# Shaping a minibinder to the surface of a cupin

The target is a cupin from Mycobacteriaceae, a protein with a barrel-like fold of β-strands. The site spans several strands and their adjoining loops.

Target sequence: MIDLAVMIASDVALEDWGPKPLATAGQPFERGVMLHDDPTAKLGVWECSPGAWESSKVGCGELMHFVSGHGWIIDADGRWEIRPGATRWFPDGWHGRWEVDVTVRKVFAIVTTPTA

The starting binder is a helical miniprotein of 94 residues: NQEEEARRRLDEMVNELLEIVLDVREEVDPDDIDERRRELERRFPEFAEEHPFSDKKAEFILEDLIREAQDPLLDSLDEDELREVIRVILLSWI

Predicted complex (target, then binder):
Amino acid sequence: MIDLAVMIASDVALEDWGPKPLATAGQPFERGVMLHDDPTAKLGVWECSPGAWESSKVGCGELMHFVSGHGWIIDADGRWEIRPGATRWFPDGWHGRWEVDVTVRKVFAIVTTPTA
Amino acid sequence: NQEEEARRRLDEMVNELLEIVLDVREEVDPDDIDERRRELERRFPEFAEEHPFSDKKAEFILEDLIREAQDPLLDSLDEDELREVIRVILLSWI
Repeated sequence: MIDLAVMIASDVALEDWGPKPLATAGQPFERGVMLHDDPTAKLGVWECSPGAWESSKVGCGELMHFVSGHGWIIDADGRWEIRPGATRWFPDGWHGRWEVDVTVRKVFAIVTTPTA
Repeated sequence: NQEEEARRRLDEMVNELLEIVLDVREEVDPDDIDERRRELERRFPEFAEEHPFSDKKAEFILEDLIREAQDPLLDSLDEDELREVIRVILLSWI
């Protein structure tokens, strides 16, 4: 029997994942829940309070869909505004930084880069 | 300032993990990938206890570290290259 749970991303309960120890501004604190986790993919809901930090993707890409909050993600190509509904794929090898001014919440899919 | 402190903390974490990875690379035959996993699993908790992140984040970092340590290209990296690999792993999760 397959139990297909319906999750409301804005309402799902999140576990404390702790402060971002490498924050470059503020004291951002993460919460999240892993809805699926296997060698090919990590899927879940994540939240982070205001602050700034650097971010990279190695060995994986990530699809992010924001349901609430506000901020910016900055990389070599410019600035991308985080707001409700914002959706972007961040490929393997991506590097940038986040600047969050209103607690952001996203649904995410981290997809492991296939080996050849 | 906070940005300078974050850089200092990142460098500290990178150097601590680099010592663990270098020790495992030196002590464990590169063909024995199972023993490399076990040695990293044995040594990583001491690093994780020194830093304020959750058990879930520690697990994510360790999984990435093990995957890199089982890649045969790891043994061809000099220390600066390996330091950069570790830095990118940390920036993926913290």

All structures and binding effects here come from computation, and none has been measured in a laboratory. Each mutant is made from, and compared with, the best design so far, called the working design. Changes are always to the binder.

## Helices 1 and 5

What does E3L+S92N do to the starting design?

Predicted binding is essentially unchanged. In helix 1, position 3 moves from the target's T24 to its E54 as the binder shifts. In helix 5, S92 donates a hydrogen bond to the backbone of target S56, which asparagine only brushes. Gains and losses may cancel, and the starting design stays.

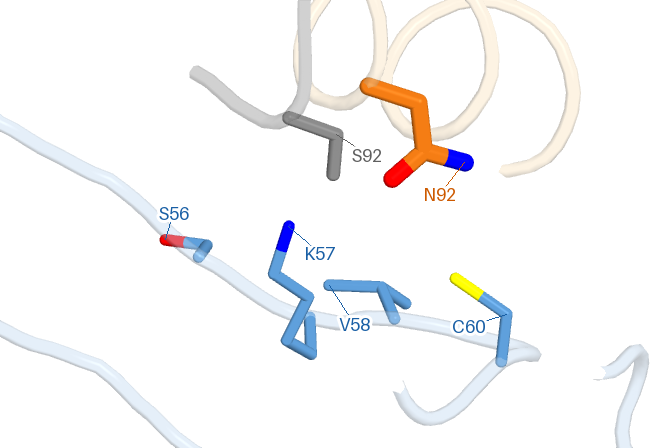
S92N near target S56, V58 and C60, with the old side chain gray, the new one orange and target residues blue. Dashes in these pictures mark polar contacts in a single prediction; only those that persist from model to model count as bonds in the text.

How does E84Y+L91V in helix 5 fare?

It is predicted to bind more tightly and becomes the working design. E84 has no lasting contact, whereas tyrosine lies against target V58 and hydrogen-bonds to the G59 backbone. Valine at 91 gives up leucine's contact with target E54 and backbone bond to S56, resting instead against S56 and V58. The binder shifts, and its E3 pairs with target R97. Covering the hydrophobic V58 plausibly helps, though neither change is tested alone.

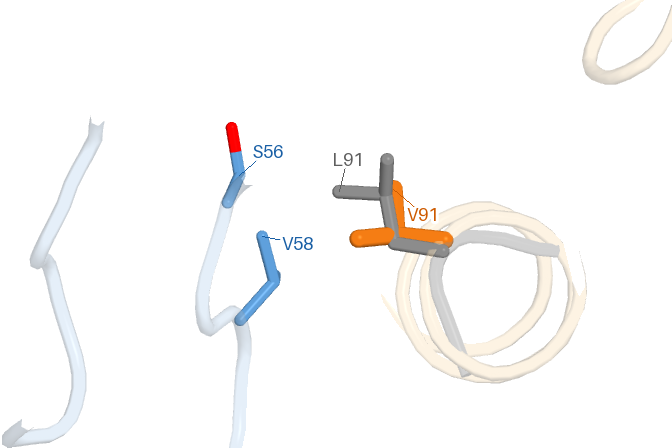
L91V beside target S56 and V58, with the old binder overlaid on the new pose.

What happens with E3A+Y84E?

Predicted affinity decreases. Alanine cannot keep E3's salt bridge to target R97, and glutamate at 84 lets go of V58 and G59. Binder V91 also loses V58, so the cost may lie in uncovering that patch.

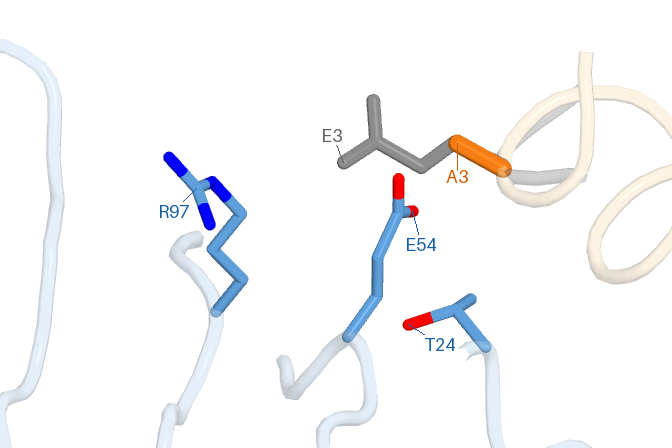
E3A with target T24, E54 and R97.

And E3D+L10N, both in helix 1?

This mutant underperforms in silico. The shorter aspartate keeps the charge but loses target R97 and E54. Where L10 only grazes target L22, asparagine touches it and hydrogen-bonds to the L22 and A23 backbone. The binder shifts, however, and its R7 loses a salt bridge to E54, so new hydrogen bonds need not mean a net gain.

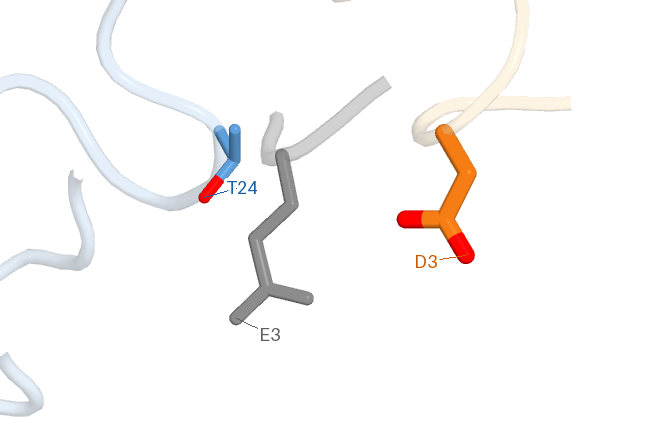
E3D near target T24, with the old binder overlaid on the new pose.

## The central loop, helix 3 and the chain ends

What is the effect of Q2L+F53S?

It brings a large predicted loss. Leucine at 2 touches target T24 just as glutamine does. In the binder's central loop, F53 rests against target P21, and serine leaves that contact empty. Aromatic rings stack well on proline, making the missing ring the likelier cause.

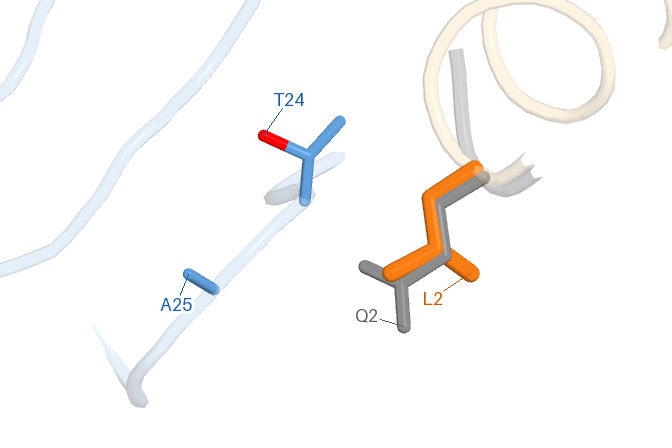
Q2L beside target T24 and A25.

How does R67W+I94L compare?

Predicted binding is reduced. R67 in helix 3 forms a salt bridge with target D37 and touches D38, while tryptophan contacts P39 instead. The terminal leucine keeps isoleucine's contacts with target P21 and L22 and adds a backbone hydrogen bond to K20. That points to the loss of positive charge beside the aspartates.

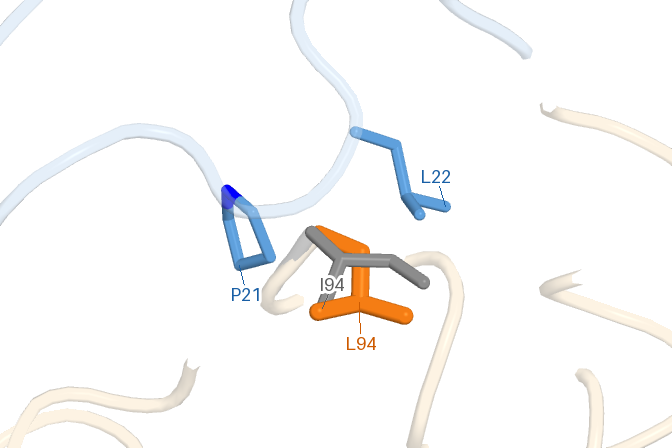
I94L against target P21 and L22.

Where does S54L+D64Y lead?

It is predicted to bind more weakly. The loop's S54 hydrogen-bonds to the backbone of target W17, which a leucine side chain cannot do. In helix 3, D64 lies near the like-charged target D37 but pairs with K42. Tyrosine trades this for target G59, C60 and a hydrogen bond to T112 as the binder shifts. Either lost polar link could matter.

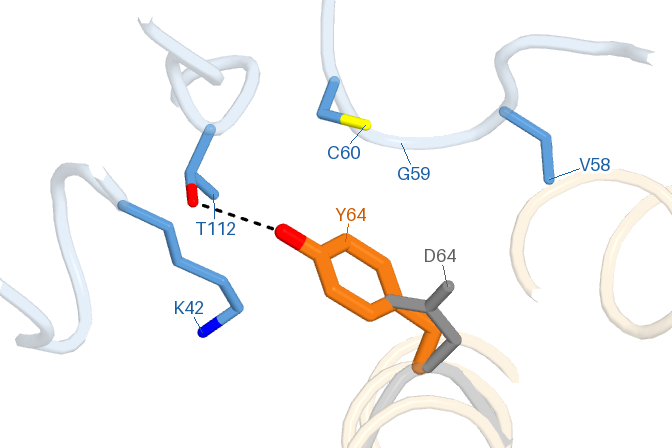
D64Y among target K42, V58, G59, C60 and T112, with the old binder overlaid on the new pose.

## The contact faces of helices 1, 3 and 5

What comes of E3Y+Y84M?

The result is a predicted loss. Tyrosine at 3 still touches target E54 but forms no salt bridge with R97. Methionine at 84 hardly reaches target V58 and has no hydroxyl to offer the G59 backbone, suggesting that hydrophobicity alone is insufficient there.

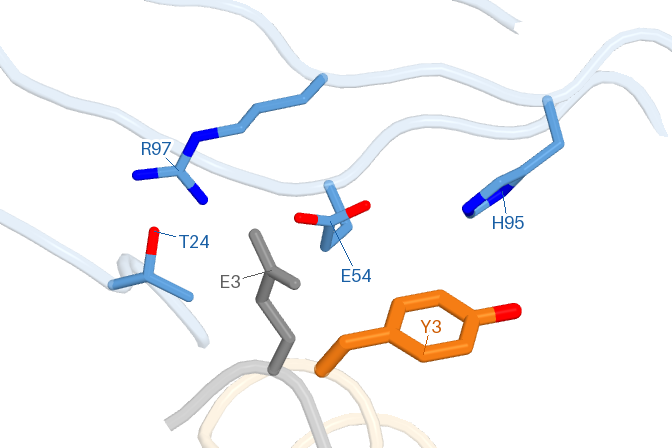
E3Y with target T24, E54, H95 and R97.

How about E3Q+L10Q?

Predicted affinity is about the same, and the working design stays. Glutamine at 3 exchanges target E54 and R97 for H95, while glutamine at 10 loses a faint contact with L22. Binder Q2 picks up a hydrogen bond to R97. E3's salt bridge therefore looks replaceable.

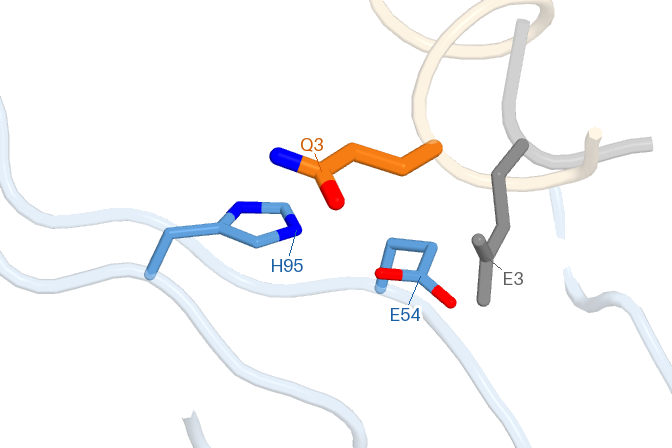
E3Q near target E54 and H95, with the old binder overlaid on the new pose.

What does R67V+Y84T do?

Predicted affinity decreases sharply. Neither short, branched side chain keeps a stable contact, so the binder releases target D37 and D38 on one side and V58 and G59 on the other. It also shifts, and helix 1 loses its salt bridges. Giving up both patches together probably explains the size of the drop.

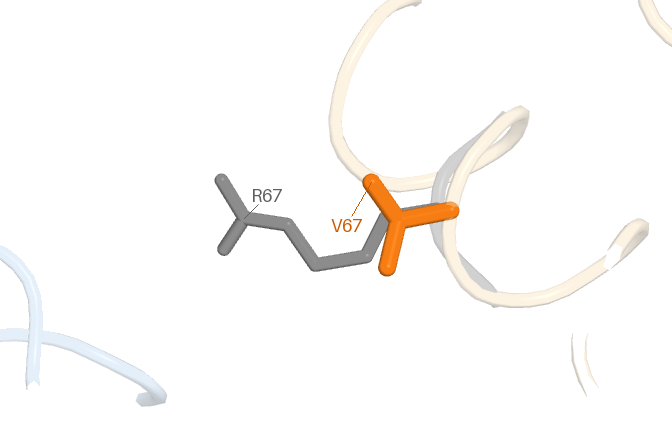
R67V, with the old binder overlaid on the new pose and no target residue close enough to draw.

How does L10F+K57H perform?

Predicted binding is roughly unchanged, and neither change is kept. Phenylalanine firms up position 10's contact with target L22. In helix 3, K57 touches target W17 and forms a salt bridge with E30. Histidine hydrogen-bonds to E30 and the W17 backbone and touches G18 and P21. These additions may only offset the lost charge pairing.

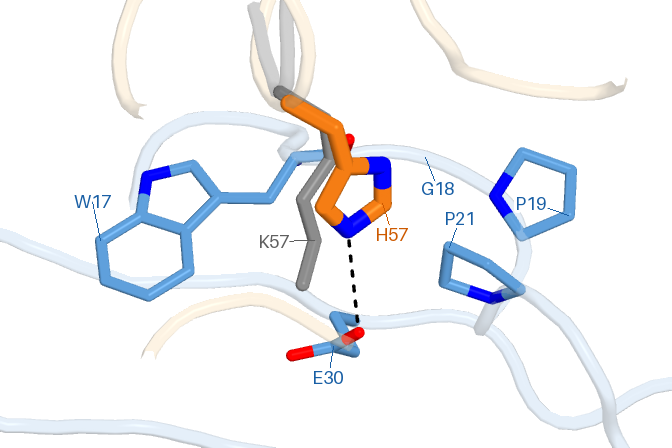
K57H with target W17, G18, P19, P21 and E30.

And K57N+Y84W?

It underperforms the working design in silico. The short, neutral asparagine leaves target W17 and scarcely reaches E30. Tryptophan, although aromatic, reproduces none of tyrosine's hold on target V58 and G59, and the binder shifts. Either substitution could account for the loss.

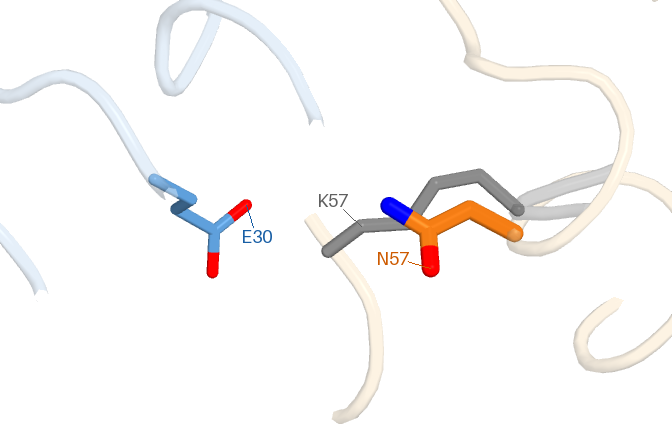
K57N near target E30, with the old binder overlaid on the new pose.

What follows from E3A+V88A?

Predicted binding is improved, and this becomes the working design. Alanine at 3 drops the salt bridge to target R97, but also the close approach to the like-charged E54. Alanine at 88 in helix 5 still touches target V58, and binder R67 gains P39 and a hydrogen bond to the D38 backbone. Smaller side chains may let the binder seat better. Since E3A also appears in the weaker predicted binder E3A+Y84E, that loss more likely comes from position 84.

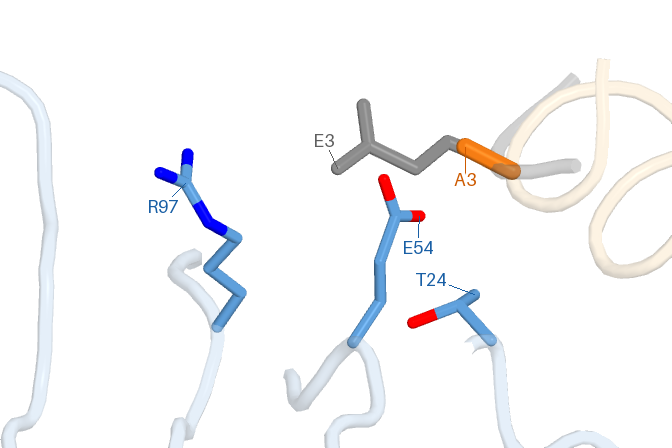
E3A beside target T24, E54 and R97.

## The chain ends and the central loop

What happens with V91A+I94A?

This mutant is predicted to bind much more weakly. Position 91 loses target V58. Position 94 loses L22, most of its contact with P21 and its backbone hydrogen bond to K20, and the binder shifts. Unlike at 88, alanine seems too small to reach the hydrophobic partners.

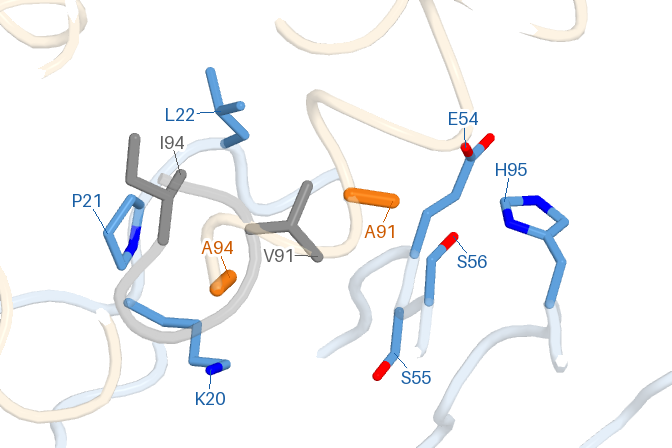
V91A+I94A with target K20, P21, L22, E54 and S56.

How does Q2R+I94L fare?

Predicted affinity hardly moves, so the working design stays. Arginine keeps glutamine's contact with target T24, adds A25 and hydrogen-bonds to the A23 and T24 backbone. Leucine retains target P21 and L22, though not the bond to K20. Its apparent tolerance here casts further suspicion on R67W in the earlier pairing.

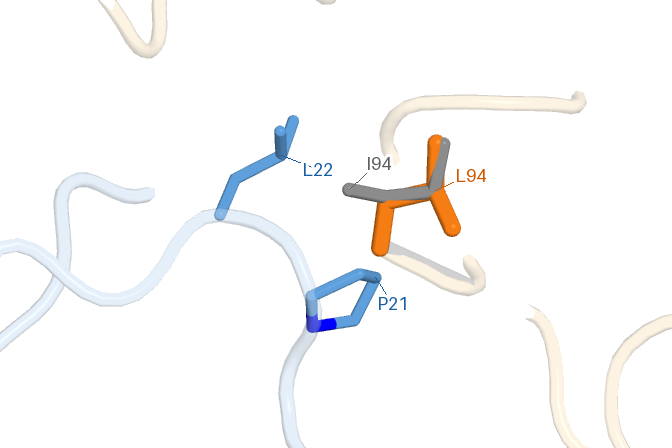
I94L beside target P21 and L22.

What about Q2M+F53E?

Predicted binding is reduced. Methionine preserves the contact with target T24, but glutamate, like serine before it, abandons P21. Binder R67 also loses target D38. Both results suggest that this proline prefers a ring to a polar neighbour.

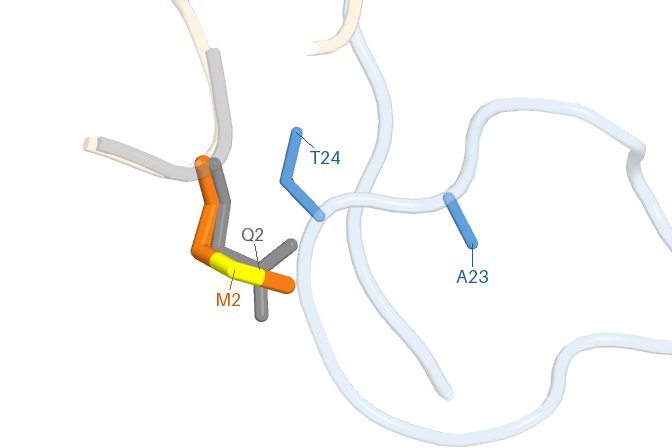
Q2M near target A23 and T24.

## Helix 3 and the surrounding helices

What is the effect of K57R+S92T?

It outperforms the working design in silico and replaces it. Arginine keeps lysine's salt bridge with target E30, sheds the close approach to the positive K20, touches P21 and hydrogen-bonds to the backbone of W17, G18 and P19. Its guanidinium group can serve several acceptors while staying charged. T92 only skims target K42 and I110, where serine has no lasting contact, so arginine is the likelier contributor, though untested alone.

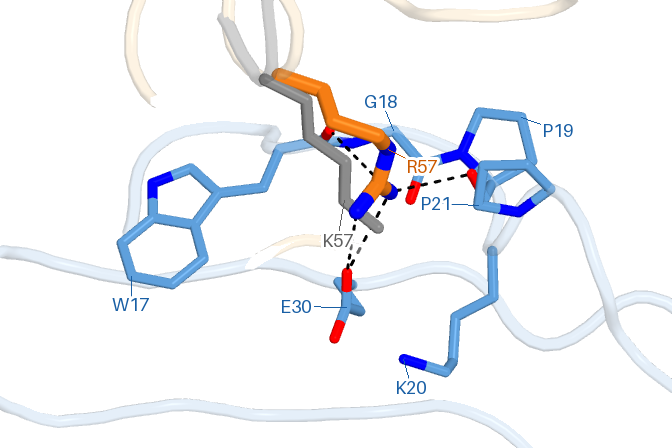
K57R with target W17, G18, P19, K20, P21 and E30.

How does Q2R+E63K compare?

Predicted binding is about level, and the changes are not kept. Arginine adds a backbone hydrogen bond to the existing contact with target T24. Lysine at 63 in helix 3 forms a salt bridge with target D37, where glutamate has no partner. The contacts do not explain why these additions bring no benefit.

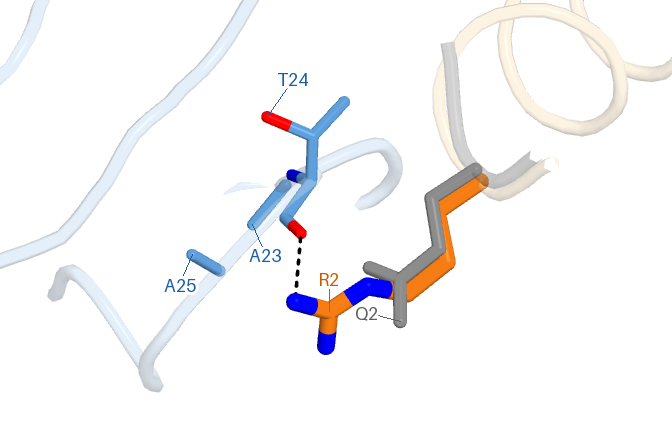
Q2R beside target A23, T24 and A25.

What does D34E+R67W do?

The predicted loss is large, and the binder adopts a different pose. Position 34 in helix 2 makes no lasting target contact with either side chain. Tryptophan at 67 loses arginine's whole hold on target D37, D38 and P39. This fits the other replacements of R67, although an indirect effect of D34E cannot be excluded.

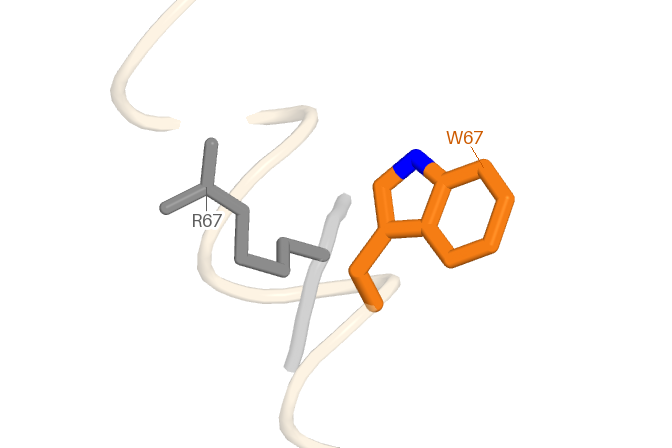
R67W, with the old binder overlaid on the new pose and no target residue close enough to draw.

## The interface as a whole

The best design carries E3A+K57R+E84Y+V88A+L91V+S92T. It is predicted to bind far more tightly than the starting design, with a confidently modelled interface.

Final sequence: NQAEEARRRLDEMVNELLEIVLDVREEVDPDDIDERRRELERRFPEFAEEHPFSDKRAEFILEDLIREAQDPLLDSLDEDELRYVIRAILVTWI

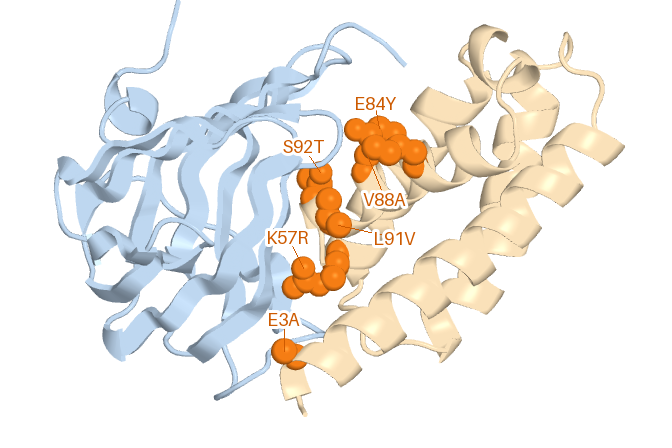
The final complex, with the target pale blue, the binder pale orange and side chains that differ from the start as orange spheres.

Because the changes come in pairs, preferences at single positions are inferences. The predictions favor hydrophobic cover for two target patches. P21 and L22 suit an aromatic ring at binder position 53 and isoleucine or leucine at 94. V58 suits valine at 91, a small alanine at 88 and tyrosine at 84, whose hydroxyl can reach the G59 backbone. Binder F60 and W93, never varied, cover target W17.

Among polar contacts, the predictions favor arginine at 57, linking target E30 to the W17–P19 backbone, and arginine at 67 beside target D37 and D38. Binder S54 and D64 are worth keeping for their links to target W17 and K42. Positions 2, 3 and 10 appear more forgiving, and extra contacts there do not reliably improve predicted binding.

The predictions argue against polar residues at 53, bulky or branched nonpolar residues at 67, glutamate, methionine, threonine or tryptophan at 84, and shrinking 91 and 94 together.